The target was the His-Xaa-Ser system protein HxsD from Arcobacteraceae.

Target sequence: MYRMAFLKNNYPEIIIRKTLYQFSKFTEWRFEEDIENWIIYIIIDENLEKNQNIFNRYLNDNLLRYEIDKSTFFLREQIIKKSLEKIYSEL

Starting nanobody, numbered sequentially along the chain: EVQLVESGGGLVQPGRSLTLSCAASGSTNSIYMIGWYRQAPGKQRELVAAINSRVLVEADSVKGRFTISRDNAKNSIYLQMNSLRPEDTALYYCARGPLFTLTGEYWGQGTQVTVSS

Nothing was measured in the lab: the structures were predicted, and each effect was judged from the modelled interface.

## Trial 1

The binder changes V57T in CDR2 and L99V in CDR3 were predicted to impair binding severely. V57 had packed against target Y2 and M4, and the L99 backbone had hydrogen-bonded to target N56. The variant could not be placed reliably. A polar threonine may suit that hydrophobic patch poorly, but neither change was tested alone.

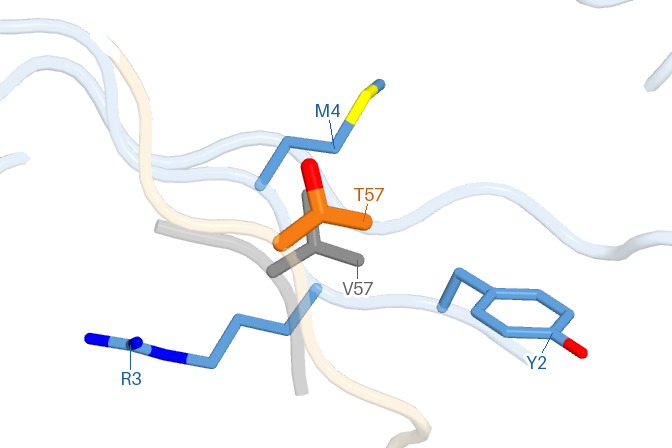
V57T beside target Y2, R3 and M4, with the old side chain gray, the new one orange and target residues blue. Each close-up shows one of several predicted models, with close polar atoms joined by dashes; only those that persist from model to model count as bonds in the text.

## Trial 2

Pairing V57W with F100S was predicted to impair binding greatly relative to the start. No dependable pose emerged. Tryptophan might crowd target Y2 and M4, while serine lacked the ring that F100 had rested against target M4 and F55.

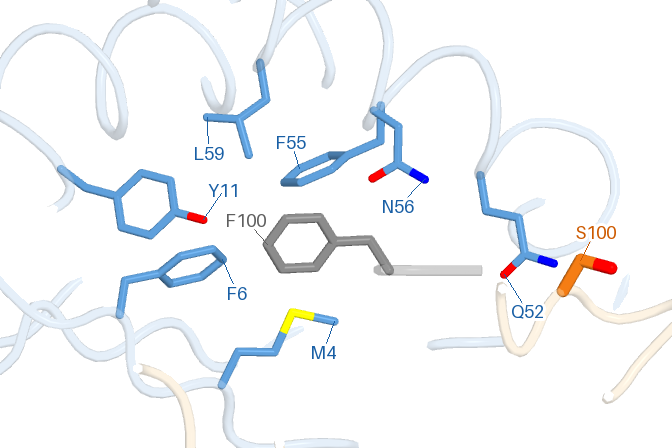
F100S, laid onto the earlier pose, near target M4, F6 and F55.

## Trial 3

V57I and E58Y, both in CDR2, were predicted to impair binding sharply, so the start remained the best design so far. E58 had formed a backbone hydrogen bond and a salt bridge with target R3. Tyrosine could not supply that charge, though the variant's pose was too uncertain to confirm a cause.

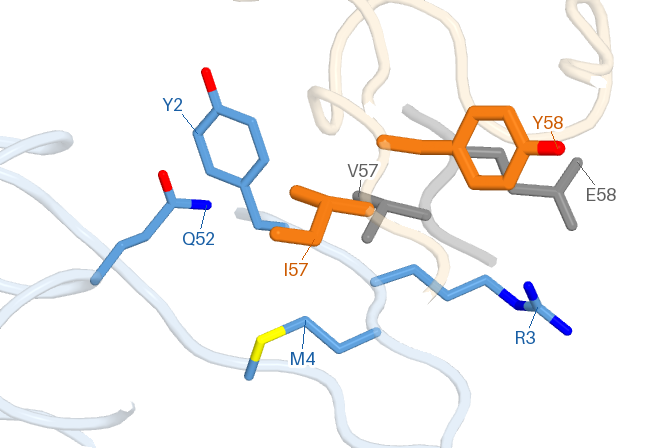
V57I and E58Y near target Y2, R3 and M4.

## Trial 4

R54A in CDR2, with P98R and T101S in CDR3, was predicted to improve binding. A54 kept the backbone hydrogen bond to target L7 and the packing against N10, but lost Y11. R98 brushed target N53 and N56, whereas proline had made no steady contact. S101 only grazed target E49 and Q52, giving up threonine's backbone bond to Q52. These contacts did not clearly explain the gain. All three changes were carried forward.

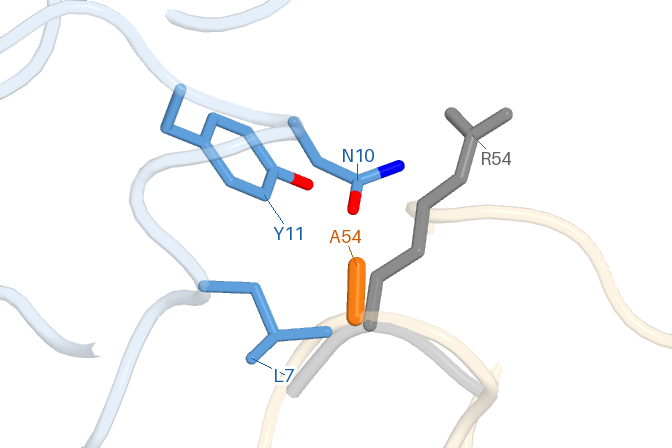
R54A beside target L7, N10 and Y11.

## Trial 5

Together, L56F, S101Y and L102G were predicted to impair binding heavily against the trial 4 design. F56 kept its backbone bond to target A5 and added packing there, while Y101 found no steady partner. G102 lost leucine's packing against target Y2 and I44 and its backbone bond to E49. Removing that hydrophobic side chain plausibly contributed.

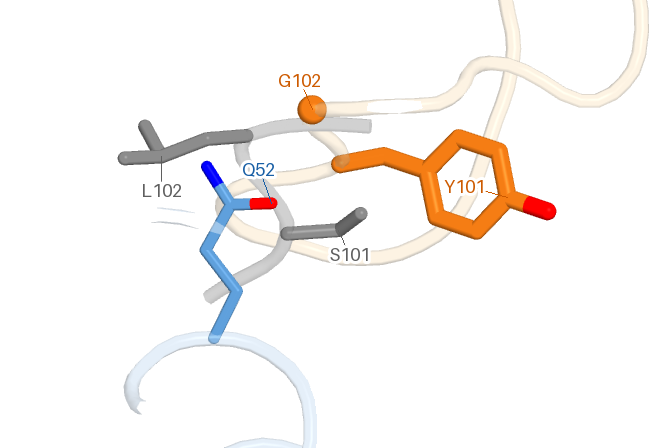
L102G and S101Y near target Q52, with the old binder laid onto the new pose.

## Trial 6

Two tyrosines, I31Y in CDR1 and A54Y in CDR2, were predicted to impair binding. Y31 reached target N56, where isoleucine had made no steady contact. Y54 added packing against target Y11, and binder L99 gained target F55. The added contacts left the setback unexplained.

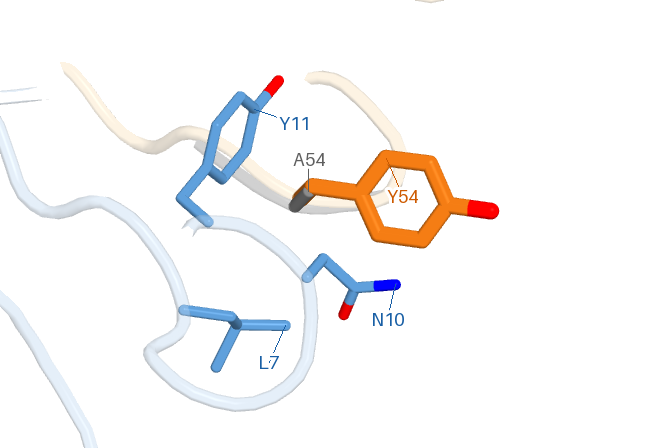
A54Y beside target L7, N10 and Y11.

## Trial 7

The combination of S30Y, I31Y and R98T was predicted to impair binding. S30 had only skimmed target Y11, whereas Y30 and Y31 lay against target L63 and N56, respectively. The light contacts of position 98 shifted from target N53 and N56 to Q52 and N56. Again, extra aromatic packing from CDR1 came without an overall gain.

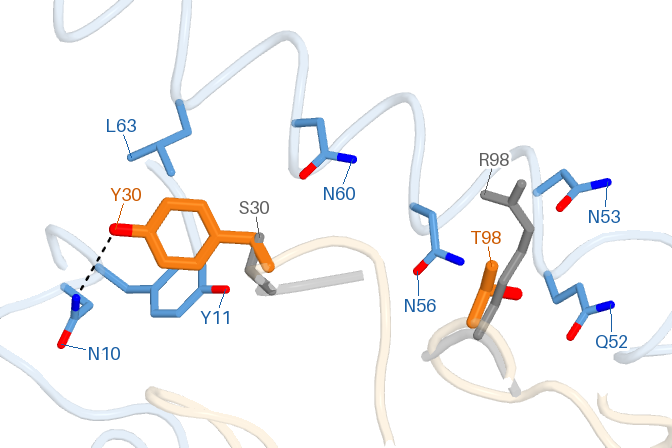
S30Y and R98T near target Y11, Q52, N53, N56 and L63.

## Trial 8

S30R, A59G and R98K were predicted to impair binding by a wide margin. The model found no reliable placement. S30 and R98 had made only glancing contacts, but A59 had packed against target Y2. Glycine removed that methyl group and may have loosened the CDR2 strand.

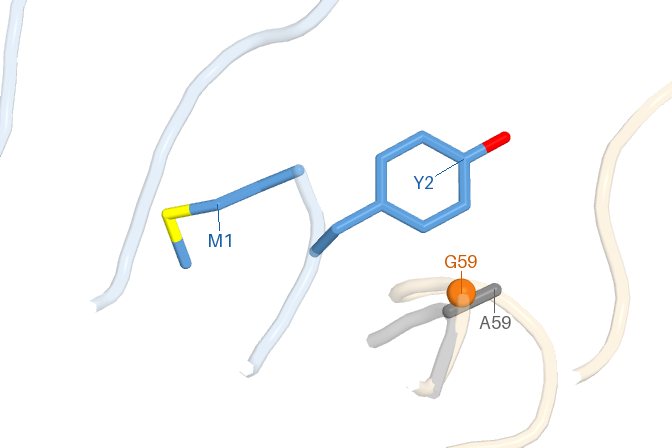
A59G, laid onto the earlier pose, beside target M1 and Y2.

## Trial 9

Within CDR3, L99T, F100Q and L102Y were predicted to impair binding drastically. L99 had covered target M4 and F6, F100 had met target M4 and F55, and L102 had lain against target Y2 and I44. The variant had no trustworthy pose, perhaps because more polar side chains matched this hydrophobic surface poorly.

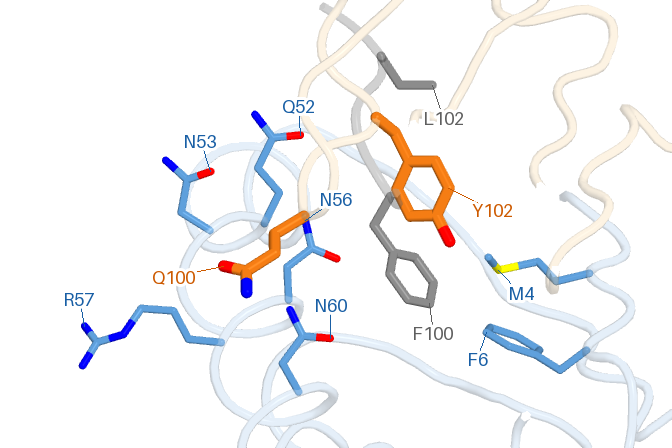
F100Q and L102Y, laid onto the earlier pose, near target M4, F6, Q52 and N56.

## Trial 10

Adding L56T and T103S to the trial 4 design was predicted to improve binding. T56 retained the backbone bond to target A5, and threonine's preference for strands may have helped. The S103 backbone hydrogen-bonded to target E49, which T103 had scarcely reached. Elsewhere, binder S30 gained a hydrogen bond to target N60, and binder I31 packed against target N56. Neither change could be credited alone, and both entered the best design so far.

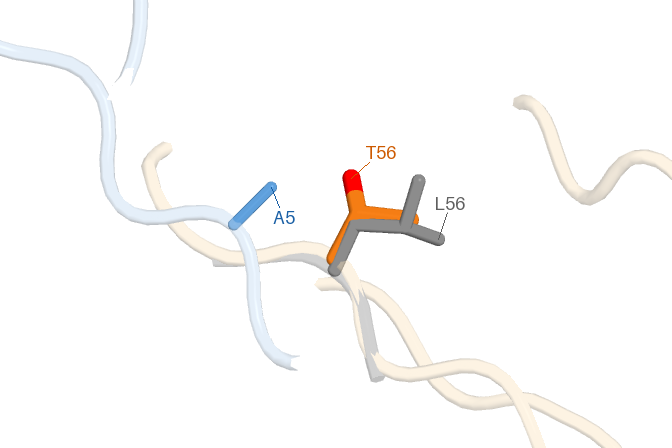
L56T beside target A5.

## Trial 11

Against the trial 10 design, I31M, R98Y and L102F were predicted to impair binding strongly. M31 gave up close packing against target N56 and N60, and Y98 lost arginine's hydrogen bond to target N53. F102 still met target I44 and E49 but left Y2. Binder S30 and S101 also lost hydrogen bonds, suggesting a disturbance across both loops.

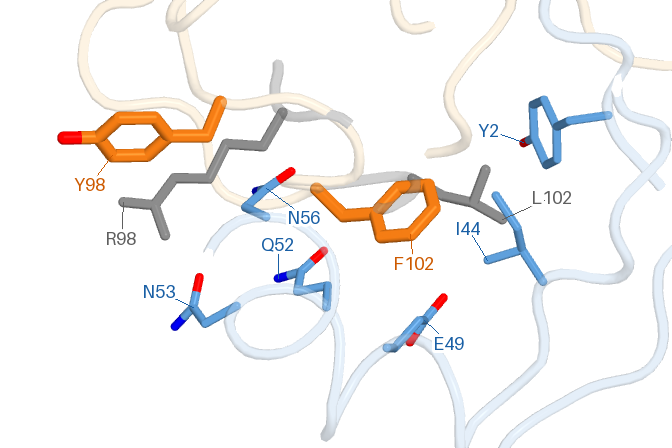
L102F and R98Y near target Y2, I44, E49 and N53.

## Trial 12

A59I, F100M and S103Y were predicted to impair binding. I59 still packed against target Y2. F100 had nestled among target M4, F6, F23, F55 and L59; methionine kept M4 and F55 but otherwise turned toward I42 and I44. Y103 exchanged a backbone bond to target E49 for packing. A flexible methionine may have filled the aromatic pocket less well.

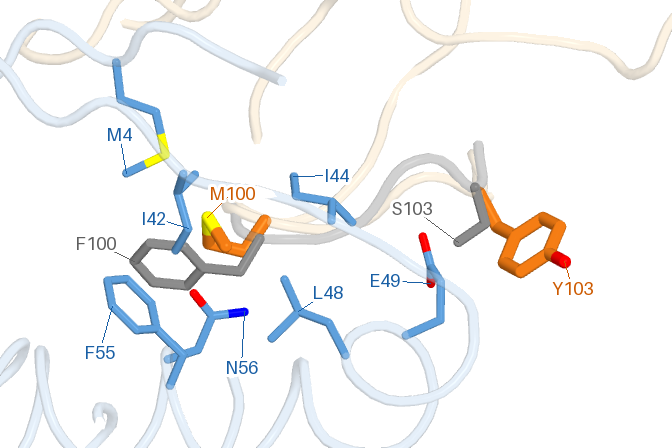
F100M and S103Y near target M4, I42, I44, E49 and F55.

## Trial 13

Enlarging two CDR3 residues, through F100W and L102Y, was predicted to impair binding severely. W100 retained target M4 and F55 but lost F6, F23 and L59, while Y102 moved from target Y2 and I44 toward L48. Binder S30, I31 and R98 also lost contacts, so the extra bulk may have shifted the binder.

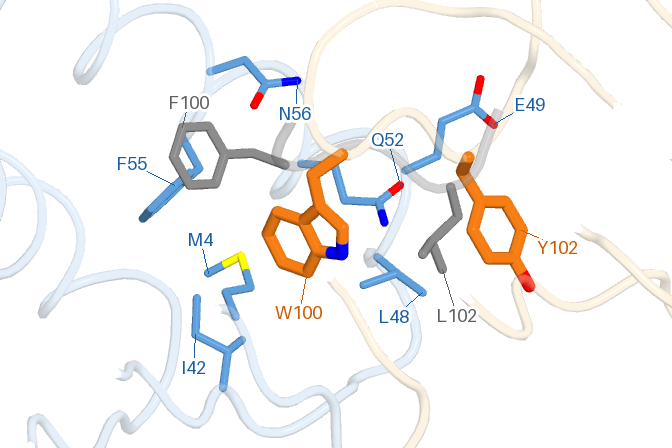
F100W and L102Y near target M4, L48, E49 and F55, with the old binder laid onto the new pose.

## Trial 14

I31M with A54G was predicted to impair binding. M31 held target N60 but lost N56. G54 preserved the backbone bond to target L7 without alanine's packing against N10 and Y11. Binder F100 also slipped from target F6, F23 and L59, so the cost may not have been purely local.

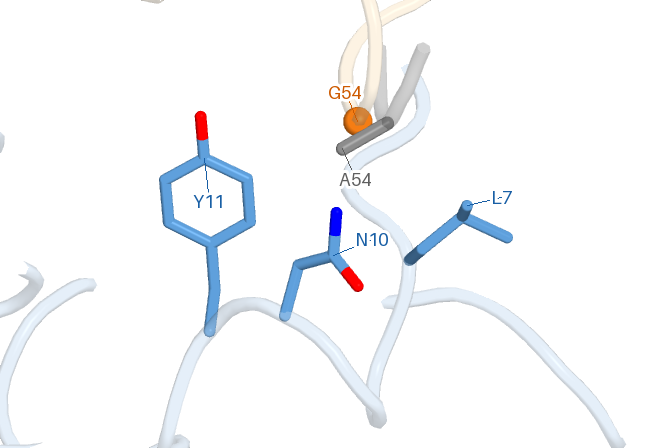
A54G beside target L7, N10 and Y11.

## Trial 15

Introducing I31N, L99Y and L102R was predicted to impair binding. N31 lost isoleucine's packing and only brushed target N60. Y99 hydrogen-bonded to target Y11 but left F6, and R102 formed a salt bridge with target E49 but left Y2. Binder F100 lost target F6 and L59. The new polar bonds apparently did not repay the lost packing.

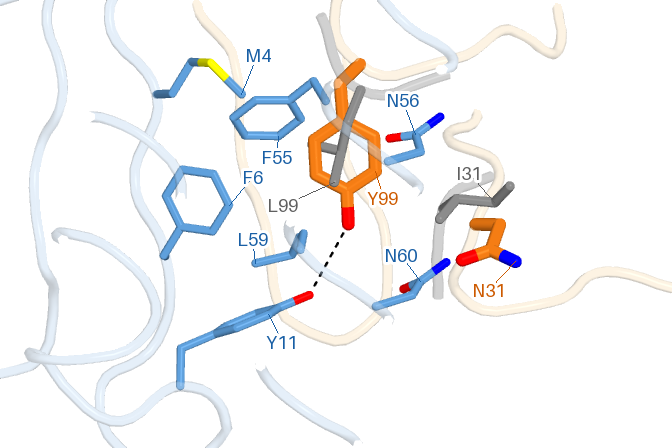
L99Y and I31N near target F6, Y11, N56 and N60.

## Trial 16

T56I, E58Y and L102F were predicted to impair binding greatly. T56 and E58 had bonded to the backbone of target A5 and R3, and L102 had packed against target Y2, I44 and E49. No reliable pose remained to show the cause. E58 had already lost its salt bridge, so breaking that pair was not the explanation here.

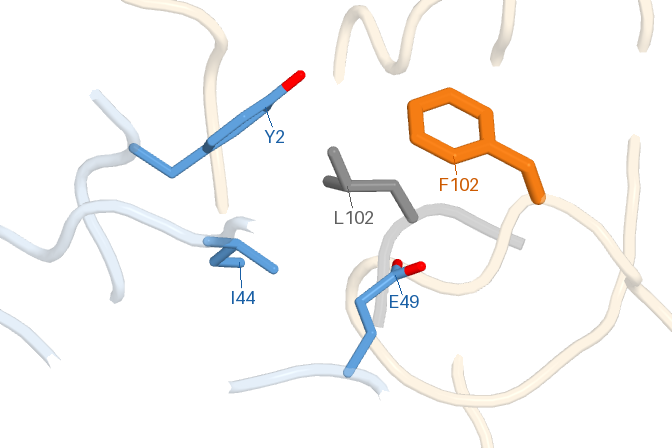
L102F, laid onto the earlier pose, near target Y2, I44 and E49.

## Trial 17

Combining I31M and A54G with V57I was predicted to impair binding. As in trial 14, M31 lost target N56, and G54 lost target N10 and Y11. I57 preserved valine's packing against target Y2 and M4. The similar outcome suggested that isoleucine was tolerated, making E58Y the likelier problem in trial 3.

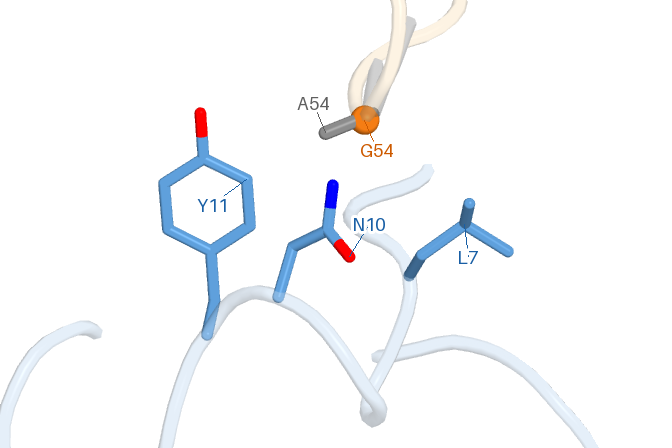
A54G near target L7, N10 and Y11.

## Trial 18

The CDR3 changes R98F, F100M and S103N were predicted to impair binding sharply. R98 had hydrogen-bonded to target N53, F100 had filled the hydrophobic pocket, and the S103 backbone had bonded to target E49. The variant's placement was uncertain, but losing both arginine's polar group and the ring at 100 may have mattered.

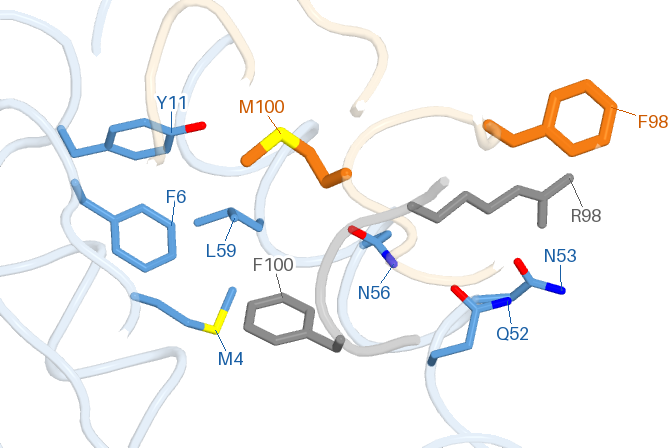
F100M and R98F, laid onto the earlier pose, near target M4, F6, N53 and L59.

## Trial 19

S30I, T56V and F100V together were predicted to impair binding. I30 lacked serine's hydrogen bond to target N60, while V56 kept the backbone bond to target A5. V100 reached only target M4 and F55, probably being too short to span the pocket.

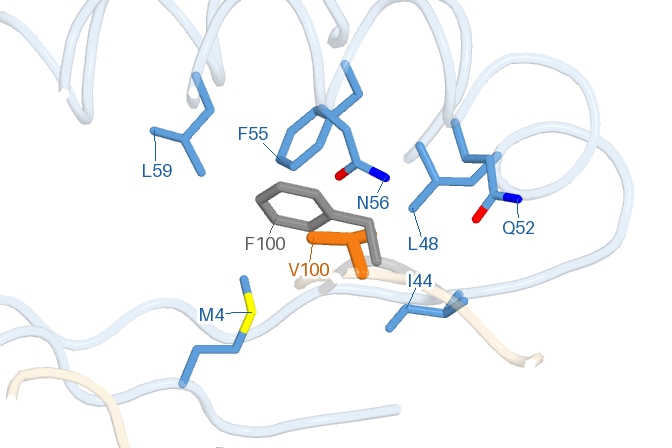
F100V near target M4, F55 and L59.

## The best design and what the target favored

The trial 10 design, carrying R54A, L56T, P98R, T101S and T103S, was the best overall. These changes were predicted to improve binding greatly over the start, with moderate confidence in the modelled interface.

Final sequence: EVQLVESGGGLVQPGRSLTLSCAASGSTNSIYMIGWYRQAPGKQRELVAAINSAVTVEADSVKGRFTISRDNAKNSIYLQMNSLRPEDTALYYCARGRLFSLSGEYWGQGTQVTVSS

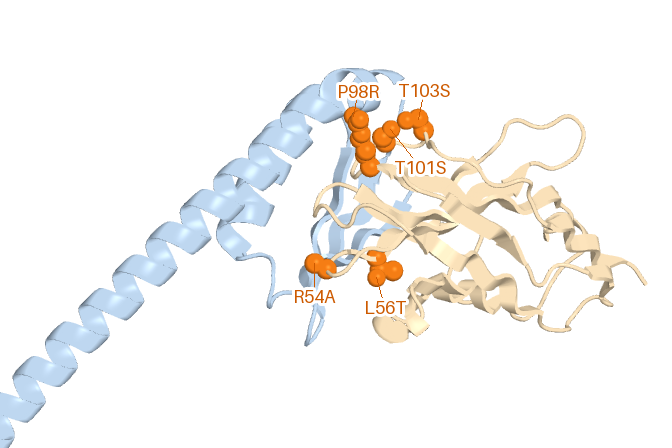
The final complex, with the target pale blue, the binder pale orange and side chains that differ from the start as orange spheres.

The predictions favored a binder strand whose backbone at 54, 56, 58 and 60 paired with target L7, A5, R3 and M1. Compact side chains suited it, with alanine at 54 and 59, threonine at 56 and valine at 55 and 57, alongside glutamate at 58. Binder framework residue L47 helped cover target Y2.

In CDR3, they favored phenylalanine at 100 among target M4, F6, F23, F55 and L59, with leucines at 99 and 102 covering the adjoining hydrophobic surface. Around this core, binder S30, R98, S101 and the S103 backbone hydrogen-bonded to target N60, N53 and E49, while binder I31 packed against target N56 and N60.

Designs fared worse when they replaced F100 or either neighboring leucine, put glycine at 54 or 59, or carried tyrosine at 31 or 58. Because changes always came in groups, these preferences remained inferences. Overall, the predictions favored preserving the strand pairing and the close hydrophobic fit over adding bulk to make new contacts.